Side-chain swaps in a minibinder against a YlxR family protein

The starting design was a helical minibinder of 87 residues, modelled against an arginine-rich surface of a bacterial YlxR family protein.

Target sequence: MKGHIPERTCVGCRRKAPKGQFVRVARAPGGGVSIDPTGRSPGRGAYVCPREGCVRQARKRRALSRALRVEVDEGFYDELLRYVLRLRGPQD

Starting binder sequence: GPEYFSPHMQEIYELSLRNPVLAISQIDEEDIDAYLSGLSKAERRRIKRRHEEALDAIPPGAEAAEGFVREVLEEIFAAVEKSAALQ

The predicted pose of the binder on its target:
């Protein structure tokens, strides 16, 4: 089980877990940044827990820009926050 | 061969035969540390640099970038094989 699923690290809280526990953010060839729900988009990836606190911490630390090697604007963090809130529902 | 690859690395190897850009995109620095643990820290750092170069070389639609990406993938697969042999 453990050896079949690679682990990743949340750029917000630094928790390490199997990659399926995270939302992948991808920088596509050509530079565009998008949320990657399937985890199969080409390009450089960064991972964040599907939790409001981790998205806000990543924004504060500019963690996606560092991980993806491209400037990630506030609008994208707003989009990502809305996305994770829809996934988590009211219990987060 | 692929018998010493983890299931994740085996999937990447098989994907690389059809879509090297996607295959290289599924590898992360943490995979390099995990799968190449039998190699020195310096060699893992070199492979990490090659992996980053491959990711940075992916322009939209360029076949030349696929050739370079395949070269780096082959380096990674050879490193996995070498690491397994040293353990």
């Amino acid at each position: 089980m453990k050896g079949h699923i690679p682990e990743r690290t949340c750029v917000g809280c630094r928790r390490k877990a199997p990659k399926g526990q995270f939302v992948r953010v991808a920088r596509a060839p050509g530079g565009g940044v998008s949320i990657d729900p399937t985890g199969r988009s080409p390009g450089r990836g960064a991972y964040v827990c599907p939790r409001e606190g981790c998205v806000r911490q990543a924004r504060k630390r500019r963690a996606l820009s560092r991980a993806l090697r491209v400037e990630v604007d506030e609008g994208f963090y707003d989009e990502l926050l809305r996305y994770v809130l829809r996934l988590r529902g009211p219990q987060d | 061969g692929p018998e010493y690859f983890s299931p994740h690395m085996q999937e990447i190897y098989e994907l690389s035969l059809r879509n090297p850009v996607l295959a290289i995109s599924q590898i992360d620095e943490e995979d390099i540390d995990a799968y190449l643990s039998g190699l020195s820290k310096a060699e893992r750092r070199r492979i990490k640099r090659r992996h980053e170069e491959a990711l940075d070389a992916i322009p939209p639609g360029a076949e030349a970038a696929e050739g370079f990406v395949r070269e780096v993938l082959e380096e990674i697969f050879a490193a996995v094989e070498k690491s397994a042999a040293l353990q």

The binder's second helix lay against the target loop from Gly39 to Gly43. On one side, binder residues Asp28, Glu30 and Asp31 gathered around the target's Arg8, while the first helix touched the target's His4 and Pro6. On the other, the fourth helix faced the target's Arg27, Arg44 and Arg69.

All structures and outcomes here were computed rather than measured, with each effect judged by comparing predicted interfaces. Every candidate carried a few swaps in the binder and was compared with the parent sequence, meaning the best design up to that point.

The first candidate changed serine 25 to lysine and glutamate 52 to aspartate. Ser25 had nestled against the target's Pro42 and Gly43, hydrogen bonding to the Gly43 backbone and, through its own backbone, to target Arg24. Glu52 had formed a salt bridge with target Arg69. The modelled interaction got much weaker, and the binder had no reliable placement. A long lysine may not fit where serine sat so close to the target backbone, though this pair alone could not assign blame.

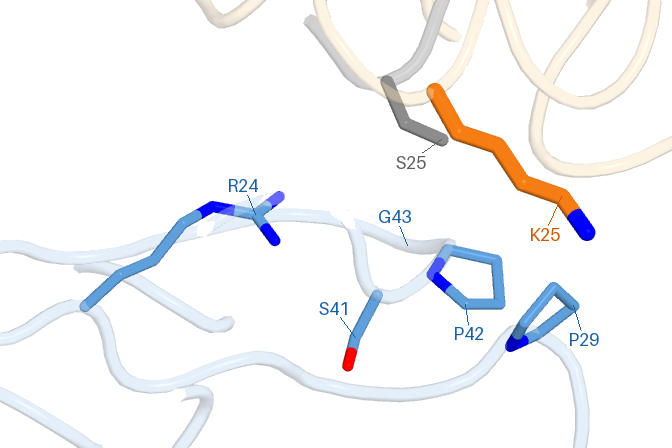
Serine 25 to lysine near target Arg24, Pro42 and Gly43, with the old side chain in gray, the new one in orange and target residues in blue. Here and below, any dashes link polar atoms that lie close in one sampled model; a bond that most other predictions lack is treated as absent in the text.

Next, glutamate 30 to leucine was paired with leucine 55 to valine. Glu30 had rested on the target's Arg8, hydrogen bonded to its Thr9 through both side chain and backbone, and formed a salt bridge with its Lys16. Leu55 had leaned on target Arg44. This candidate came out far behind in the prediction, with no trustworthy contacts to inspect. A leucine side chain can make neither hydrogen bonds nor salt bridges, which plausibly contributed at position 30.

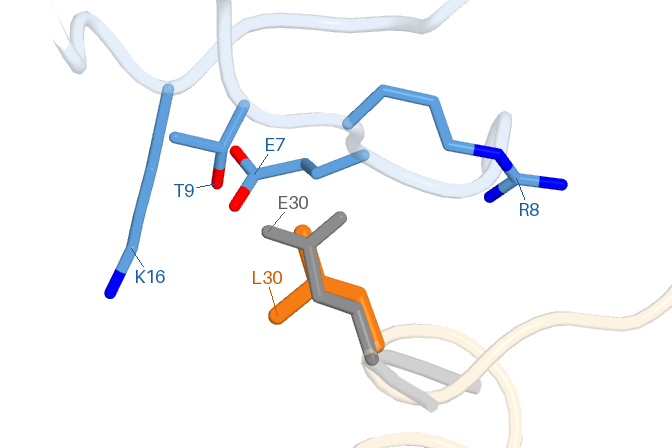
Glutamate 30 to leucine beside target Arg8, Thr9 and Lys16.

Within the fourth helix, glutamate 52 to glutamine and leucine 55 to tyrosine altered the partners of target Arg69 and Arg44, respectively. Together they were expected to reduce affinity sharply. The binding geometry became uncertain, perhaps because the tyrosine ring crowded Arg44, although the glutamine could also have mattered.

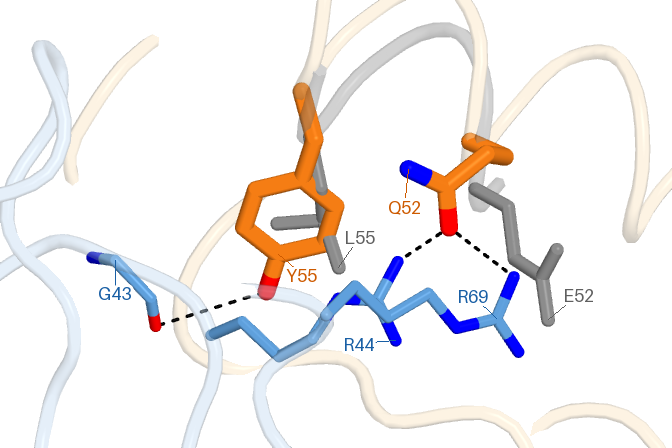
Glutamate 52 to glutamine and leucine 55 to tyrosine with target Gly43, Arg44 and Arg69.

Another candidate combined glutamate 30 to aspartate with aspartate 31 to glutamate. Glu30 had engaged the target's Arg8, Thr9 and Lys16, and Asp31 had made a salt bridge to that same Arg8. The result was expected to be a weaker binder, and its position on the target was unresolved. Since both charges were preserved, side-chain length probably mattered at one or both sites.

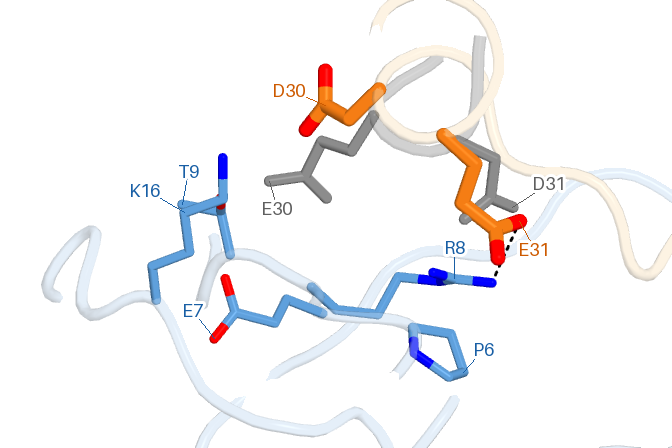
Glutamate 30 to aspartate and aspartate 31 to glutamate near target Arg8, Thr9 and Lys16.

Aspartate 31 to glutamine was then tried with leucine 55 to isoleucine, at the residues that had paired with target Arg8 and lain against target Arg44. The combination was predicted to be very harmful, and no dependable complex emerged. Glutamine lacks the charge for a salt bridge, and isoleucine branches closer to the backbone than leucine, so either could have been responsible.

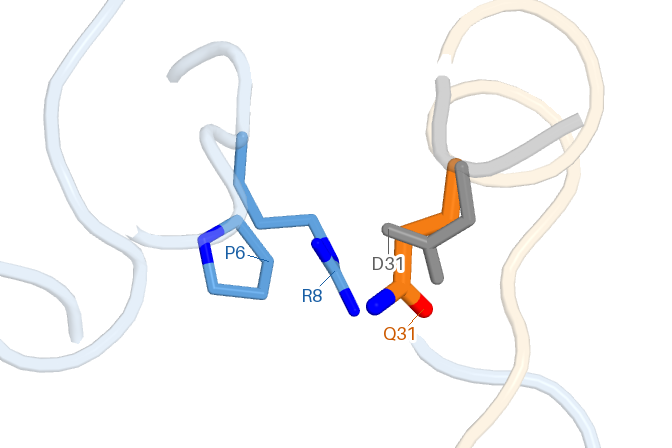
Aspartate 31 to glutamine beside target Pro6 and Arg8.

The following swaps were glutamate 30 to lysine and aspartate 31 to asparagine. Both acids had contacted the target's Arg8, with Glu30 also reaching its Thr9 and Lys16. The predicted interaction weakened greatly, leaving the binder without a clear docking position. Turning an acidic pair into a positive patch would likely repel this basic part of the target.

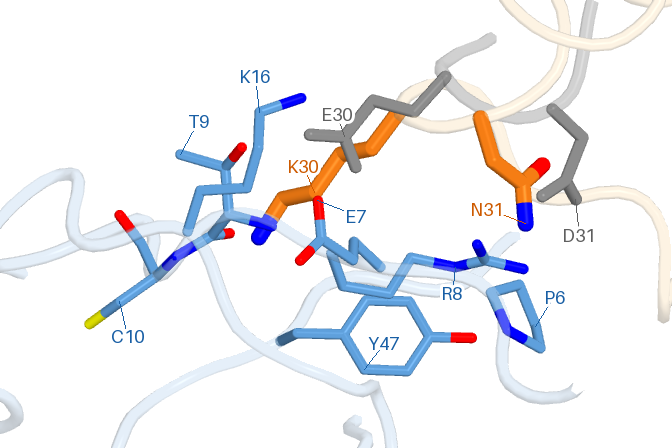
Glutamate 30 to lysine and aspartate 31 to asparagine, overlaid on the parent's pose near target Arg8, Thr9 and Lys16.

Three swaps came together in glutamate 30 to tyrosine, aspartate 31 to glycine and isoleucine 58 to tyrosine. The acids had belonged to the cluster around target Arg8, and Ile58 had touched target Pro29. In the prediction this candidate fell far behind, and its contacts could not be read with confidence. Lost charge, added bulk and glycine's tendency to loosen a helix were all possible causes.

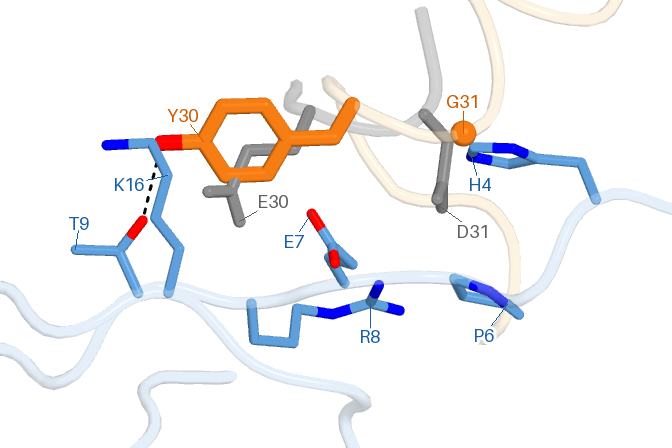
Glutamate 30 to tyrosine and aspartate 31 to glycine with target Pro6, Arg8, Thr9 and Lys16.

Leucine 22 to histidine accompanied glutamate 30 to tyrosine in the next candidate. Leu22 had lain against the target's Arg40 and Pro42, while Glu30 had bonded to its Thr9 and Lys16. A large drop in affinity was expected, and the model offered no credible arrangement. A bulky, neutral ring seemed a poor substitute for the acid, though the histidine's share was unknown.

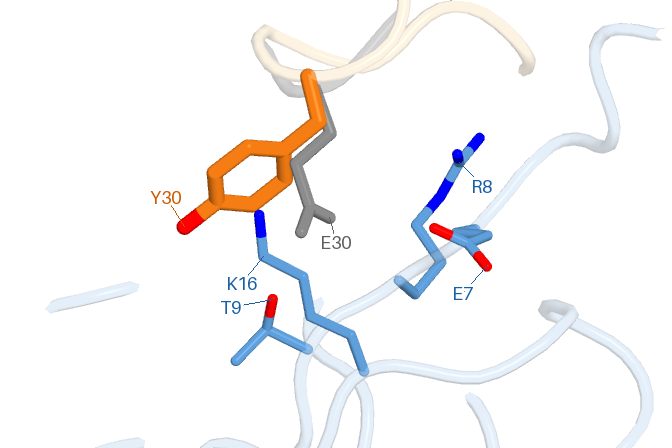
Glutamate 30 to tyrosine beside target Arg8, Thr9 and Lys16.

Then came leucine 22 to valine, glutamate 30 to arginine and leucine 55 to glycine. The leucines had covered the target's Arg40, Pro42 and Arg44, and Glu30 had sat by its Arg8, Thr9 and Lys16. This was predicted to be a much weaker binder, with no settled orientation. Arginine probably met like charges, while the smaller residues offered less surface for packing.

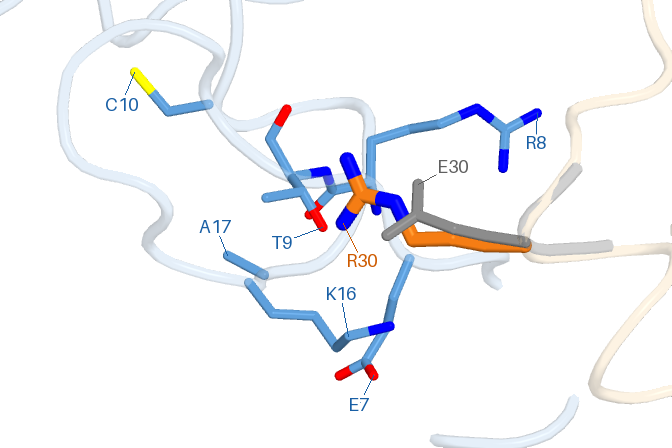
Glutamate 30 to arginine, overlaid on the parent's pose near target Arg8, Thr9 and Lys16.

Aspartate 31 to glutamine was also combined with aspartate 56 to asparagine. Asp31 had formed a salt bridge with target Arg8, and Asp56 with target Arg27 and Arg44. The modelled interaction became far weaker and the pose doubtful. Amides can still hydrogen bond, so the loss suggested that charge mattered at one or both positions.

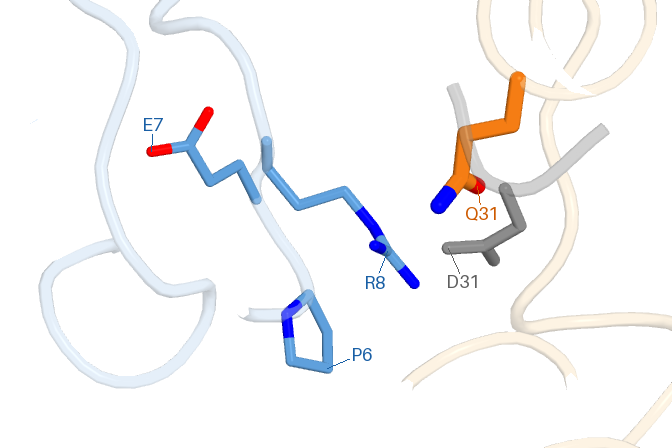
Aspartate 31 to glutamine with target Pro6, Glu7 and Arg8.

With the starting design still the parent sequence, a candidate changed alanine 34 to histidine and glutamate 52 to aspartate. Ala34 had made no consistent contact, and Glu52 had paired with target Arg69. This candidate came out far ahead in the prediction and became the parent sequence. His34 lay against the target's Met1 and His4, hydrogen bonding to the latter, and Asp52 formed salt bridges with target Arg44 as well as Arg69. Elsewhere, binder Leu22 lost contact with target Pro42, and binder Glu30 lost its bridge to target Lys16. Reaching the target's N-terminal segment, fitting the arginines better, or both could explain the gain. Because Asp52 was acceptable here, lysine became the likelier culprit in the first candidate.

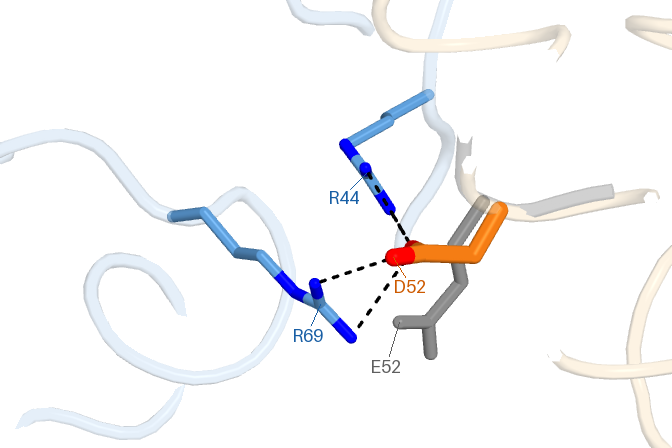
Glutamate 52 to aspartate beside target Arg44 and Arg69.

On that background, histidine 8 to phenylalanine was paired with proline 59 to aspartate. His8 had rested on target Pro6, and Pro59 had only grazed target Pro29. The swaps were expected to enhance affinity, and both were carried forward. Phe8 kept the Pro6 contact, while Asp59 made a salt bridge to target Arg27 and a backbone-to-backbone hydrogen bond with target Gly30. Binder Leu22 regained target Pro42, and binder Ala62 met Pro29. Replacing proline supplied both a charge and a backbone NH, which may have helped, but aromatic rings also pack well on proline, so the credit could not be divided.

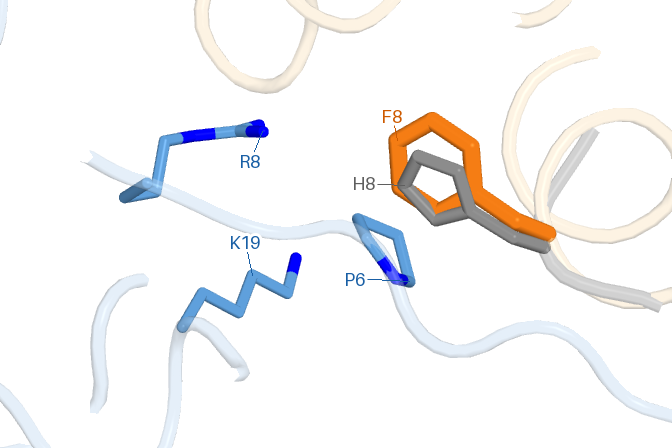
Histidine 8 to phenylalanine near target Pro6, Arg8 and Lys19.

Serine 25 to arginine and aspartate 31 to glycine followed. Ser25 had been tucked against the target's Pro42 and Gly43, and Asp31 had paired with its Arg8. The swaps were predicted to be severely harmful, and the binder could not be placed reliably. As with lysine, a long side chain at position 25 may have lacked room, and glycine could not supply the salt bridge.

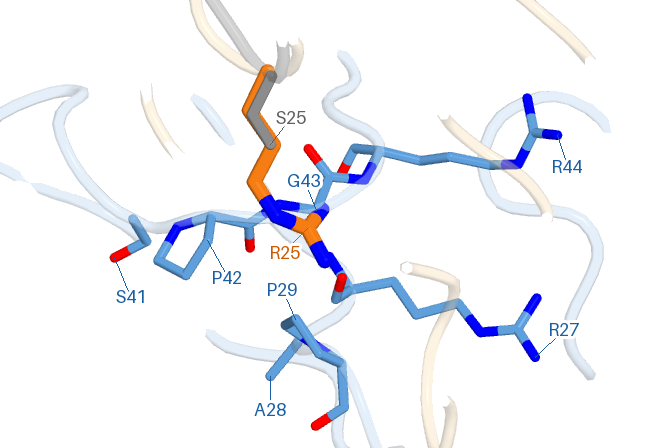
Serine 25 to arginine, overlaid on the parent's pose near target Pro29, Pro42, Gly43 and Arg44.

Another candidate carried leucine 22 to aspartate and aspartate 59 to glutamate. Leu22 had touched the target's Arg40 and Pro42, and Asp59 had bonded to its Arg27 and Gly30. The prediction was essentially unchanged, so the parent sequence stayed. Asp22 only brushed Pro42, whereas Glu59 preserved the earlier bonds and also lay along Arg27. Either both positions were tolerant, or a loss at one offset a gain at the other.

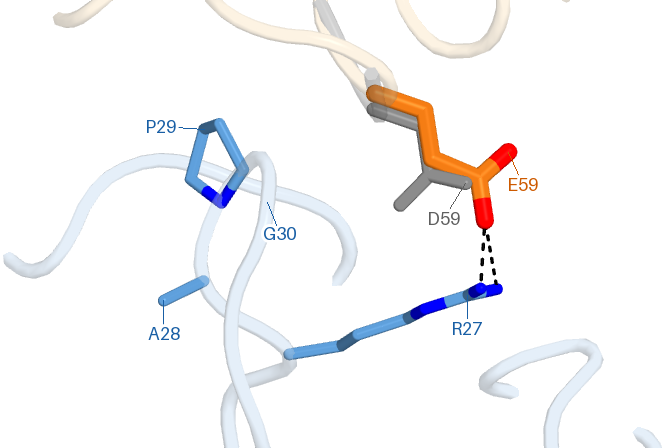
Aspartate 59 to glutamate beside target Arg27, Pro29 and Gly30.

Serine 25 to leucine was tried with leucine 55 to arginine. Ser25 had contacted the target's Arg24, Pro42 and Gly43, and Leu55 its Arg44. The modelled interaction got much weaker, with no convincing bound arrangement. Leucine may have crowded the target loop, and the new arginine may have been repelled by Arg44.

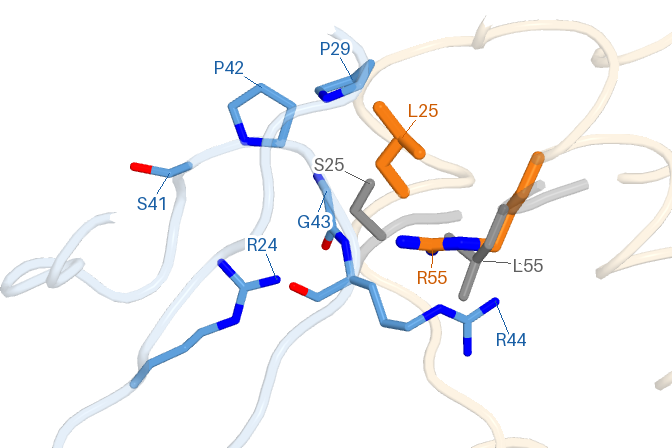
Serine 25 to leucine and leucine 55 to arginine with target Arg24, Pro42, Gly43 and Arg44.

The next candidate changed glutamate 30 to aspartate, histidine 34 to glutamine and aspartate 52 to asparagine. In the current parent's model, Glu30 had contacted target Arg8, Thr9 and once again Lys16, and His34 had rested on target His4. Asp52 had bridged target Arg44 and Arg69, with a backbone hydrogen bond to Arg44. The trio was predicted to be helpful and was kept. Asp30 retained the glutamate's contacts, Gln34 hydrogen bonded to the backbone of target Ile5 and Glu7, and Asn52 held the arginines through hydrogen bonds.

Among the other binder residues, Tyr35 gained packing with target Pro6, and Asp59 with target Arg27 and Arg44, while Asp28 lost its salt bridge to target Arg8 and Ala62 left target Pro29. The new bonds to the target backbone may have contributed, although no swap was isolated. Acceptance of Asp30 also suggested that Glu31 had been the problem when the neighbouring acids were exchanged earlier.

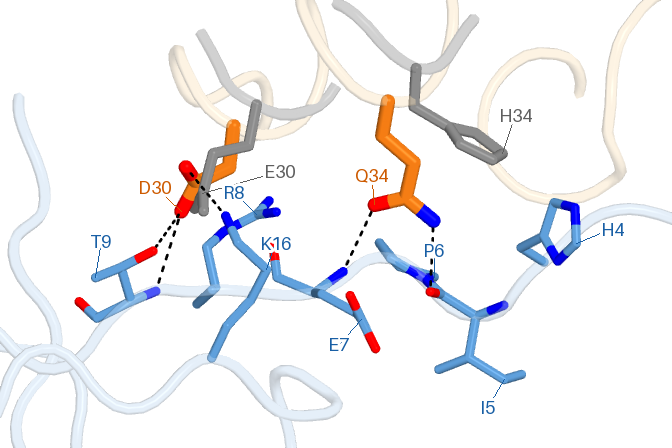
Glutamate 30 to aspartate and histidine 34 to glutamine near target Ile5, Glu7, Arg8, Thr9 and Lys16.

This candidate was the best overall, with a confidently modelled interface, and was expected to be a much stronger binder than the starting design. It differed from the start by carrying Phe8, Asp30, Gln34, Asn52 and Asp59.

Final binder sequence: GPEYFSPFMQEIYELSLRNPVLAISQIDEDDIDQYLSGLSKAERRRIKRRHNEALDAIDPGAEAAEGFVREVLEEIFAAVEKSAALQ

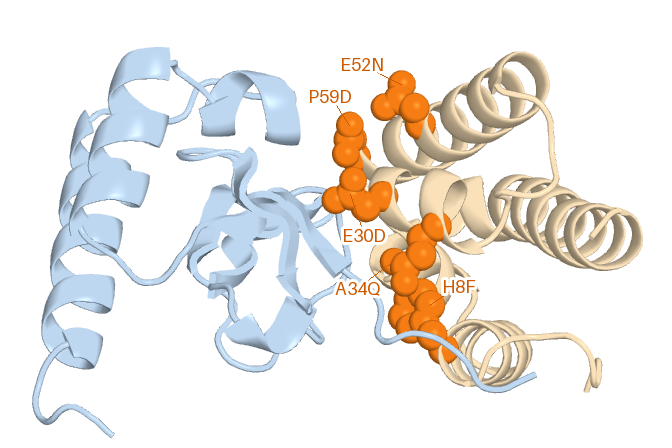
The whole final complex, with the target in pale blue, the binder in pale orange and the side chains that differ from the start as orange spheres.

Overall, the predictions favored a binder that met the target's basic patches with well-placed acids. Around target Arg8, Thr9 and Lys16, that meant aspartate or glutamate at binder position 30 and aspartate at 31. Facing target Arg27, Arg44 and Arg69, it meant aspartate at 56, either acid at 59, leucine at 55, and a short aspartate or asparagine at 52, where charge appeared optional. Between these patches, the favored designs kept a small serine at 25 against target Pro42 and Gly43, beside the unchanged, hydrogen-bonding Gln26. Along the target's N-terminal segment, they offered an aromatic ring at binder position 8 and a hydrogen-bonding side chain at 34.

The predictions disfavored candidates with larger residues at binder position 25, hydrophobic, aromatic or positive residues at 30, or any tested replacement for Asp31 or Leu55. Since swaps always came in groups, these preferences were inferences, best supported where the same pattern recurred across several candidates.